The binder covered a largely hydrophobic surface of an Asgard group protein, the transcription regulator AsnC/Lrp ligand binding domain-containing protein. This surface comprised a strand near the end of the target chain, its backbone open for pairing, and a neighbouring helical face. The binder laid its second strand along the target's strand and rested its first helix on the side chains alongside.

Target sequence: MHSQVTVQKESITKMTQAAYILLNVQSGMLEKVQEGLNDIAEVTEVYAVYGIYDLIVKIEFDTMDELKNQVLNNNIIVEGVKNSMTMICVN

Starting binder, the first lead: SNNDNSPSTFEARFKGVAVSLAINIFFDLIEILKELLPDYKVLIIITIHNDGTVDVKFIFPGNDEKVQKAKKAMREHIEEALAQQ

Predicted complex (target, then binder):
Amino acid sequence: MHSQVTVQKESITKMTQAAYILLNVQSGMLEKVQEGLNDIAEVTEVYAVYGIYDLIVKIEFDTMDELKNQVLNNNIIVEGVKNSMTMICVN
Amino acid sequence: SNNDNSPSTFEARFKGVAVSLAINIFFDLIEILKELLPDYKVLIIITIHNDGTVDVKFIFPGNDEKVQKAKKAMREHIEEALAQQ
Repeated sequence: MHSQVTVQKESITKMTQAAYILLNVQSGMLEKVQEGLNDIAEVTEVYAVYGIYDLIVKIEFDTMDELKNQVLNNNIIVEGVKNSMTMICVN
Repeated sequence: SNNDNSPSTFEARFKGVAVSLAINIFFDLIEILKELLPDYKVLIIITIHNDGTVDVKFIFPGNDEKVQKAKKAMREHIEEALAQQ
């Protein structure tokens, strides 16, 4: 009598990809946007910057489907965000 | 790498198009690139404006025959996707 073994592998390293998002935020909304970003697990770095953008955000993801879902579910980025530019290197 | 290769670009602007459609098309273009140019490093940029305009830009390390074929496939895909709307 044998138990059926379900193979489950955890991917711990090496398959993570990154995208960088430059954000402009609406006046008075910087803190709210930063708070929203801190609640997103895929967001690994957030910097307030000087320049034509207000924030630089790094996200990490395992698959392009995950990135697409984040972009399509713009609710956190869109609330208080004027513009976003996402940069990805595919290789 | 070759010193004589110059970067080239593919750009498209979606205005008057649902943002979700433009985003779906953008990710379709990424899949085309992964299929046709698996060994090329391509910088990929999507800009979403608050007025609903979406700009996409792809920067290629050169403009060889494979890049030109990929650009053609990308353009044809955009035209097909928009015609279904």

All structures and binding effects described here came from computation, and none was measured.

## Step 1: positions 44 and 47

The binder's strand received proline in place of Ile44 and lysine in place of Thr47. Ile44 had paired backbones with target Ile88 and packed against Ile88 and Val90, while Thr47 had only grazed target Ser84 and Met85. The variant was predicted to bind about as tightly as the start, which remained the current lead.

Pro44 kept the Ile88 contacts and Lys47 reached target Met85, but Val90 lost its packing with binder position 44 and its backbone bond with binder Val42. Gains and losses may have cancelled.

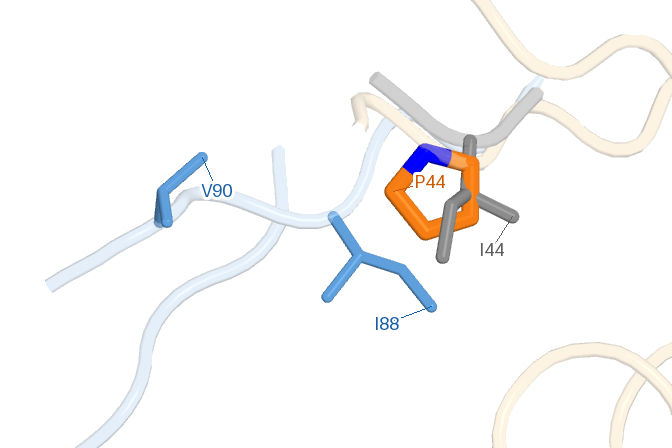
Proline in place of Ile44 beside target Ile88 and Val90, with the old side chain gray, the new one orange and the target's residues blue. Dashes in these pictures mark polar contacts in a single prediction; the description keeps to bonds found in a majority of the models.

## Step 2: positions 40 and 46

This step put arginine in place of Tyr40 and leucine in place of Ile46. The loop tyrosine had brushed target Val90 and Asn91, and the strand isoleucine had paired backbones with target Thr86. The design was expected to be a stronger binder and became the current lead.

Arg40 made a backbone hydrogen bond to Asn91, and Leu46 preserved the pairing. Binder Ile30 gained contact with target Met64, while binder Lys41 stopped packing against Asn91. Either mutation could have supplied the benefit.

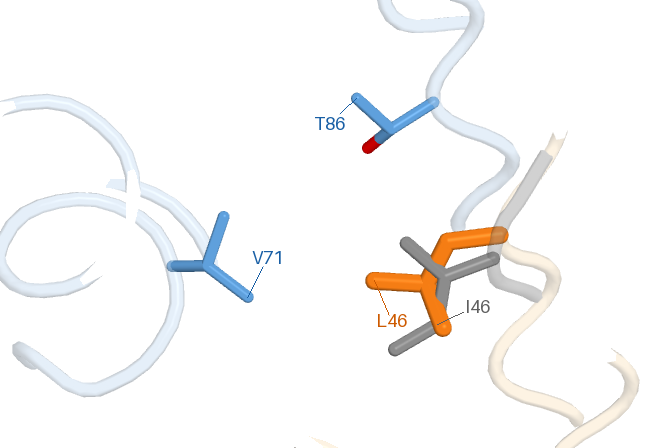
Leucine in place of Ile46, with target Val71 and Thr86.

## Step 3: position 23

The helix took phenylalanine in place of Ile23, which had rested against target Val71 and Leu72. By the model, this variant was far less likely to bind. It could not be placed reliably on the target, so the idea that the ring was too bulky remained an inference.

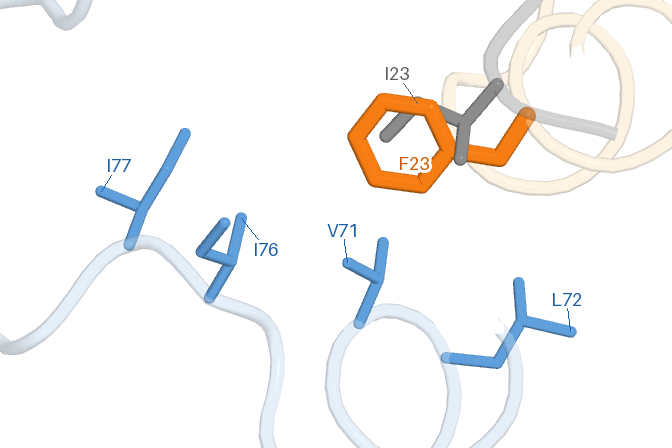
Phenylalanine in place of Ile23, with target Val71, Leu72, Ile76 and Ile77.

## Step 4: position 50

Glutamate went in place of Asn50, a loop residue that had lain against target Lys82 and made a backbone hydrogen bond to Asn83. Predicted to bind more tightly, the design became the current lead.

Glu50 stayed against Lys82, although the Asn83 bond lapsed, as did a contact between binder Lys34 and target Val90. A negative charge near the lysine may have helped, but no salt bridge appeared.

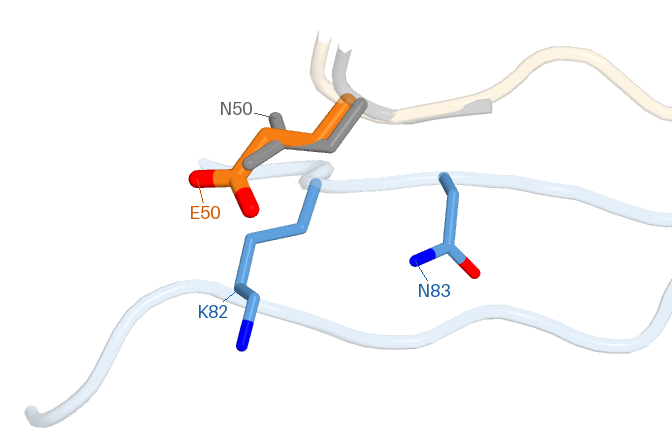
Glutamate in place of Asn50, with target Lys82 and Asn83.

## Step 5: position 46

The next mutation was glutamine in place of Leu46, the backbone partner of target Thr86. The variant was about as likely to bind, by the model, and was not kept. The hydrogen bond persisted, suggesting that this position worked mainly through its backbone.

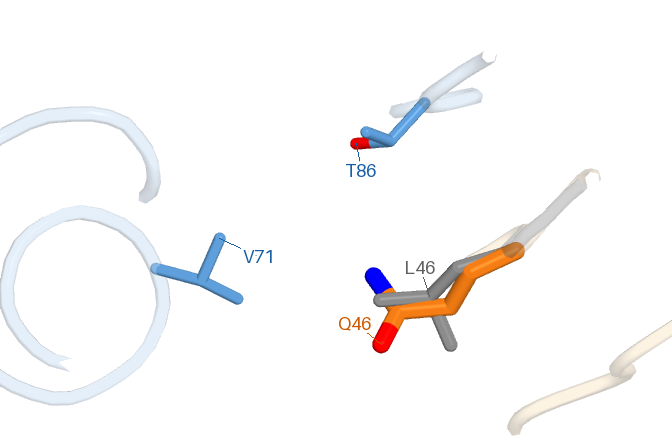
Glutamine in place of Leu46, with target Val71 and Thr86.

## Step 6: position 27

Tyrosine was tried in place of Phe27, whose ring had reached from the binder's helix to target Leu67, Lys68 and Val71. This design was expected to be a weaker binder than the current lead.

Tyr27 packed against Leu67 and Lys68 and hydrogen-bonded to their backbone, but lost Val71. The new bonds probably did not repay the lost packing and the cost of removing water from a hydroxyl.

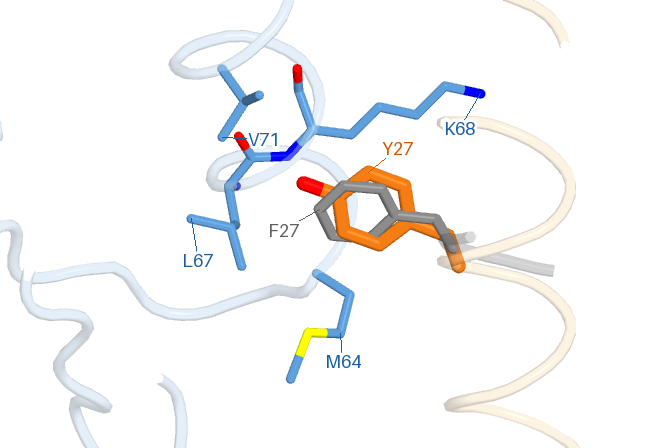
Tyrosine in place of Phe27, with target Met64, Leu67, Lys68 and Val71.

## Step 7: position 44

The strand received tryptophan in place of Ile44, which in the current lead paired with target Ile88 and touched Val90. The variant was predicted to bind much more weakly.

Trp44 kept the pairing and packed against target Met64, Ile88 and Val90. However, binder Phe27 lost target Val71, and binder Leu37 and Arg40 lost their bonds to target Asn91. The large indole seemed to displace its neighbours.

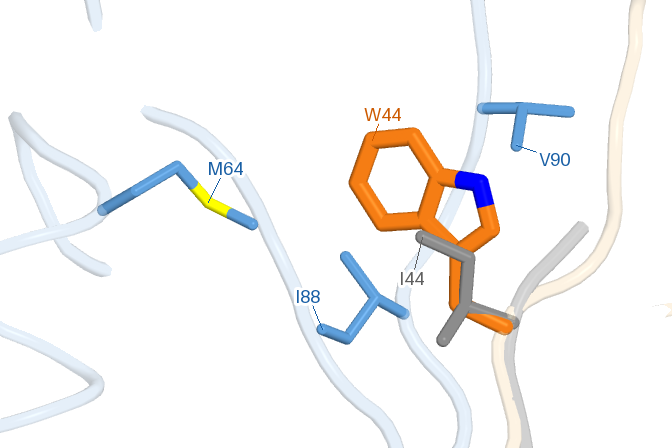
Tryptophan in place of Ile44, with target Met64, Ile88 and Val90.

## Step 8: positions 27 and 40

Leucine in place of Phe27 came together with phenylalanine in place of Arg40. The old ring had covered target Leu67, Lys68 and Val71, and the arginine's backbone had bonded to Asn91. A far weaker binder was expected from this pair.

Leu27 reached only Lys68, and Phe40 merely skimmed target Val90 and Asn91. Both sites lost contacts, so the blame could not be apportioned.

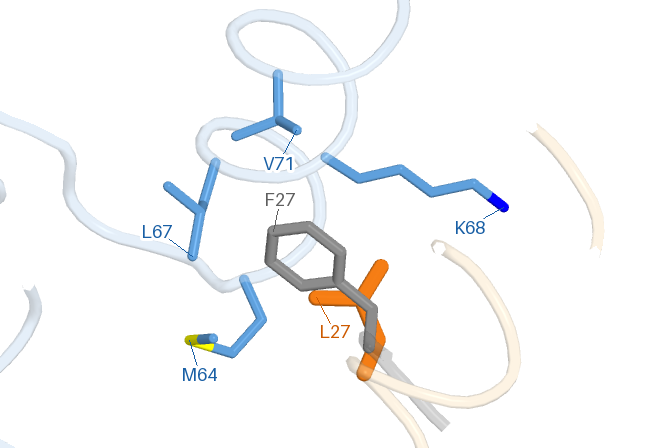
Leucine in place of Phe27, with target Met64, Leu67, Lys68 and Val71.

## Step 9: position 42

Aspartate went in place of Val42, a strand residue paired through its backbone with target Val90. By the model, the design was less likely to bind. The pairing survived, and the contacts lost in step 4 returned, so contacts did not explain the decline. Aspartate's low strand propensity, or its charge beside nonpolar Val90, may have been responsible.

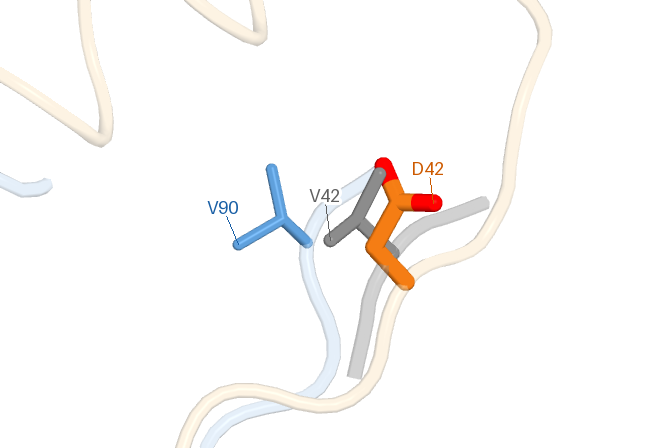
Aspartate in place of Val42, with target Val90.

## Step 10: position 41

The loop took isoleucine in place of Lys41, which had made only glancing contact with target Cys89, Val90 and Asn91. The result was predicted to bind more weakly. Ile41 packed against Asn91, but binder Arg40 lost its bond to that residue, perhaps because the branched side chain shifted the loop.

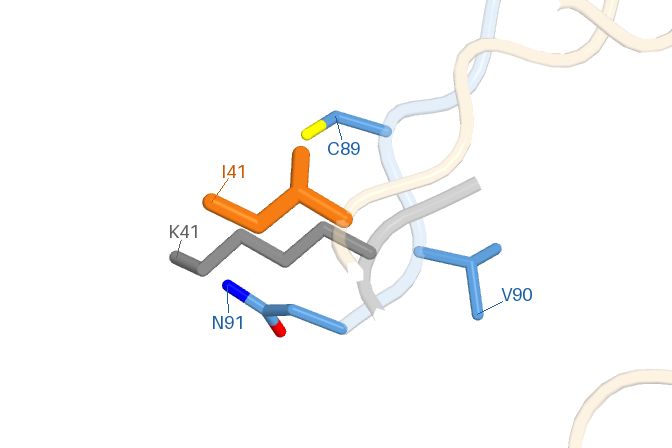
Isoleucine in place of Lys41, with target Cys89, Val90 and Asn91.

## Step 11: position 23

This step put methionine in place of Ile23, the helix residue spanning target Val71 and Leu72. The variant was expected to be a weaker binder. Met23 held only Val71, and binder Ile45 lost target Met87. Taken with step 3, this suggested that the site suited compact isoleucine better than a longer or bulkier group.

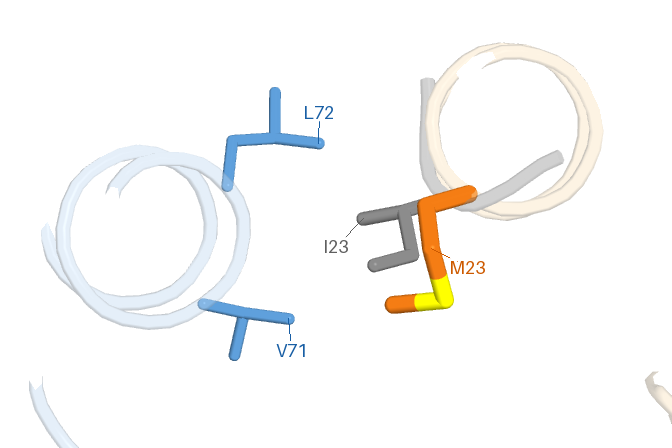
Methionine in place of Ile23, with target Val71 and Leu72.

## Step 12: position 27

Glutamate was tried in place of Phe27, the ring lying on target Leu67, Lys68 and Val71. The model made this design much less likely to bind.

Glu27 formed a salt bridge with Lys68, but gave up the ring's packing and sat near the like charge of target Asp65. As with tyrosine, a polar interaction appeared to be a poor exchange for hydrophobic contact.

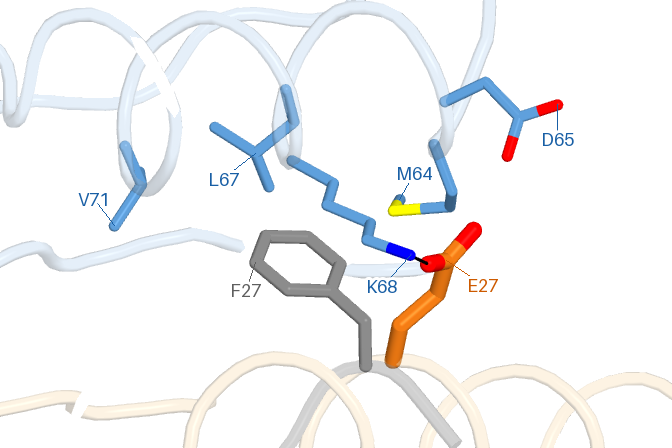
Glutamate in place of Phe27, with target Met64, Asp65, Leu67, Lys68 and Val71.

## Step 13: position 40

Threonine went in place of Arg40, whose backbone had bonded to target Asn91. The variant was predicted to bind more weakly than the current lead. Thr40 made the same bond, so the contacts left the difference unexplained. Arginine's charge or its effect on loop shape may have mattered.

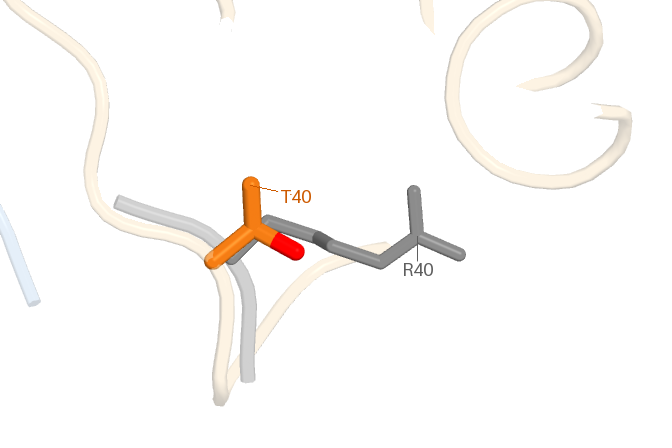
Threonine in place of Arg40, with no target residue near enough to draw.

## Step 14: position 37

The loop received isoleucine in place of Leu37, another residue with a backbone bond to target Asn91. Expected to be neither a stronger nor a weaker binder, it left the current lead standing. Ile37 retained the bond, which presumably depended little on side-chain branching.

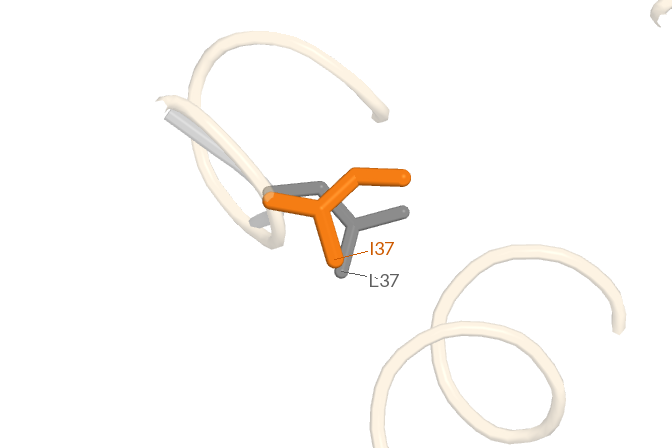
Isoleucine in place of Leu37, with no target residue in drawing range.

## Step 15: position 44

Valine was tried in place of Ile44, which had paired with target Ile88 and leaned on Val90. The design was more likely to bind, by the model, and became the current lead.

Val44 kept the pairing and packed against both residues, while Ile30, Leu33 and Lys34 of the binder's helix closed onto target Val90. Removing one carbon apparently made room for the helix, consistent with the crowding inferred for tryptophan.

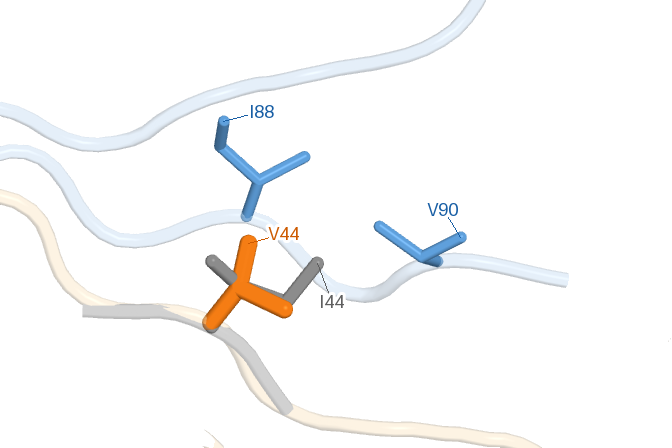
Valine in place of Ile44, with target Ile88 and Val90.

## Step 16: position 30

The helix took phenylalanine in place of Ile30, which had bridged target Met64 and Val90. This variant was predicted to bind far more weakly.

Phe30 touched both and added target Ile88, but binder Val44 lost its packing there, and binder Leu33 and Lys34 came away from Val90. The ring probably overfilled a closely fitted cluster.

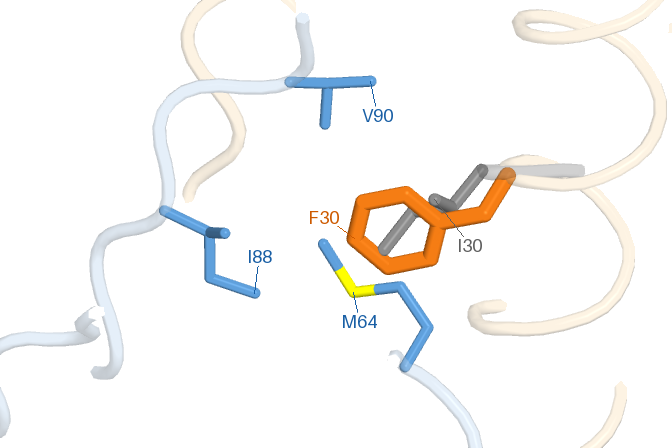
Phenylalanine in place of Ile30, with target Met64, Ile88 and Val90.

## Step 17: position 45

Leucine went in place of Ile45, a strand residue lying across target Met85 and Met87. By the model, binding was about equally likely, and the current lead stood. Leu45 held only Met87, and binder Val44 stopped packing against target Ile88, suggesting some tolerance in these contacts.

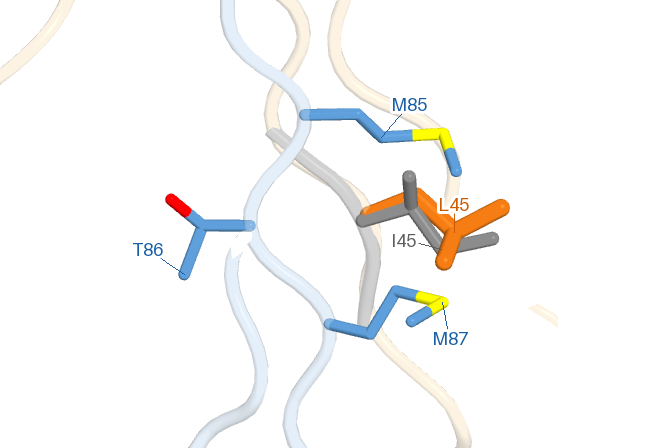
Leucine in place of Ile45, with target Met85, Thr86 and Met87.

## Step 18: positions 40 and 44

This step combined threonine in place of Arg40 with proline in place of Val44. The arginine had bonded to target Asn91, and the valine had contacted Ile88 and Val90. The design was expected to be a weaker binder.

Thr40 found no lasting contact. Pro44 kept Ile88 but lost Val90, as did binder Ile30, Leu33 and Lys34. That loss plausibly contributed, although threonine alone had already been unfavorable in step 13.

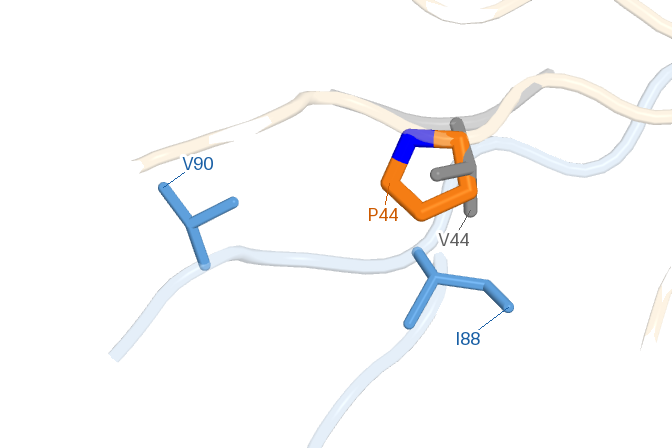
Proline in place of Val44, with target Ile88 and Val90.

## Step 19: positions 24 and 47

Glutamate went in place of both Asn24 and Thr47. From the helix, Asn24 had hydrogen-bonded to target Lys68, while Thr47 had scarcely met Ser84 and Met85. The variant was predicted to bind about as tightly as the current lead and was not kept.

Glu24 formed a salt bridge with Lys68, and Glu47 lay against Met85. The cost of drawing charges out of water may have offset these contacts.

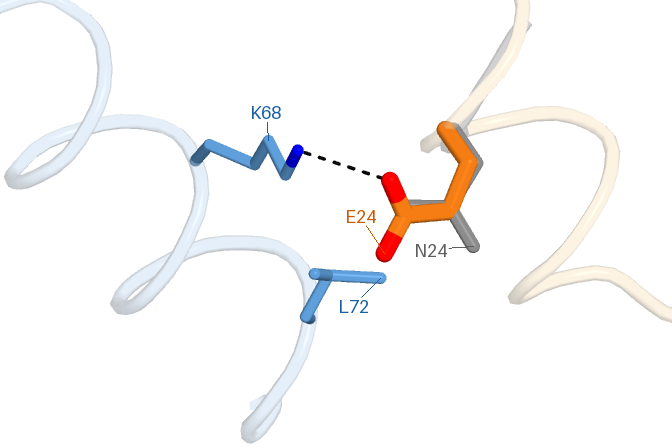
Glutamate in place of Asn24, with target Lys68 and Leu72.

## The resulting design

The best design was that of step 15, carrying Arg40, Val44, Leu46 and Glu50. It was predicted to bind far more tightly than the start, with a confidently modelled interface.

Final sequence: SNNDNSPSTFEARFKGVAVSLAINIFFDLIEILKELLPDRKVLVILTIHEDGTVDVKFIFPGNDEKVQKAKKAMREHIEEALAQQ

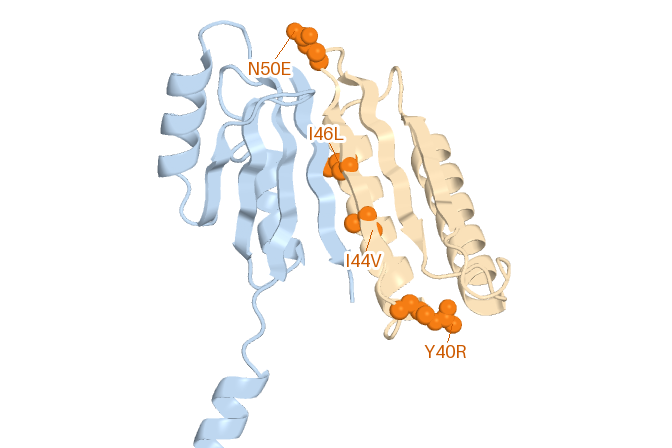
The whole final complex, with the target pale blue, the binder pale orange and the side chains that differ from the start as orange spheres.

The predictions favored a binder whose residues 42, 44, 46, 48 and 50 paired backbones with target Val90, Ile88, Thr86, Ser84 and Lys82, respectively. Along this stretch they preferred valine at 42 and 44 and glutamate at 50, and accepted isoleucine or leucine at 45 and leucine or glutamine at 46. In the binder's loop, Arg40 and Lys41 were favored near target Asn91.

On the binder's helix, they favored compact isoleucines at 23 and 30, phenylalanine at 27 and a polar partner for target Lys68 at 24, with room for Leu33 and Lys34 to reach target Val90. They argued against aromatic bulk at binder positions 23, 30 and 44, methionine at 23, polar groups at 27 and aspartate at 42. New contacts tended not to improve predicted binding when they displaced the packing around them.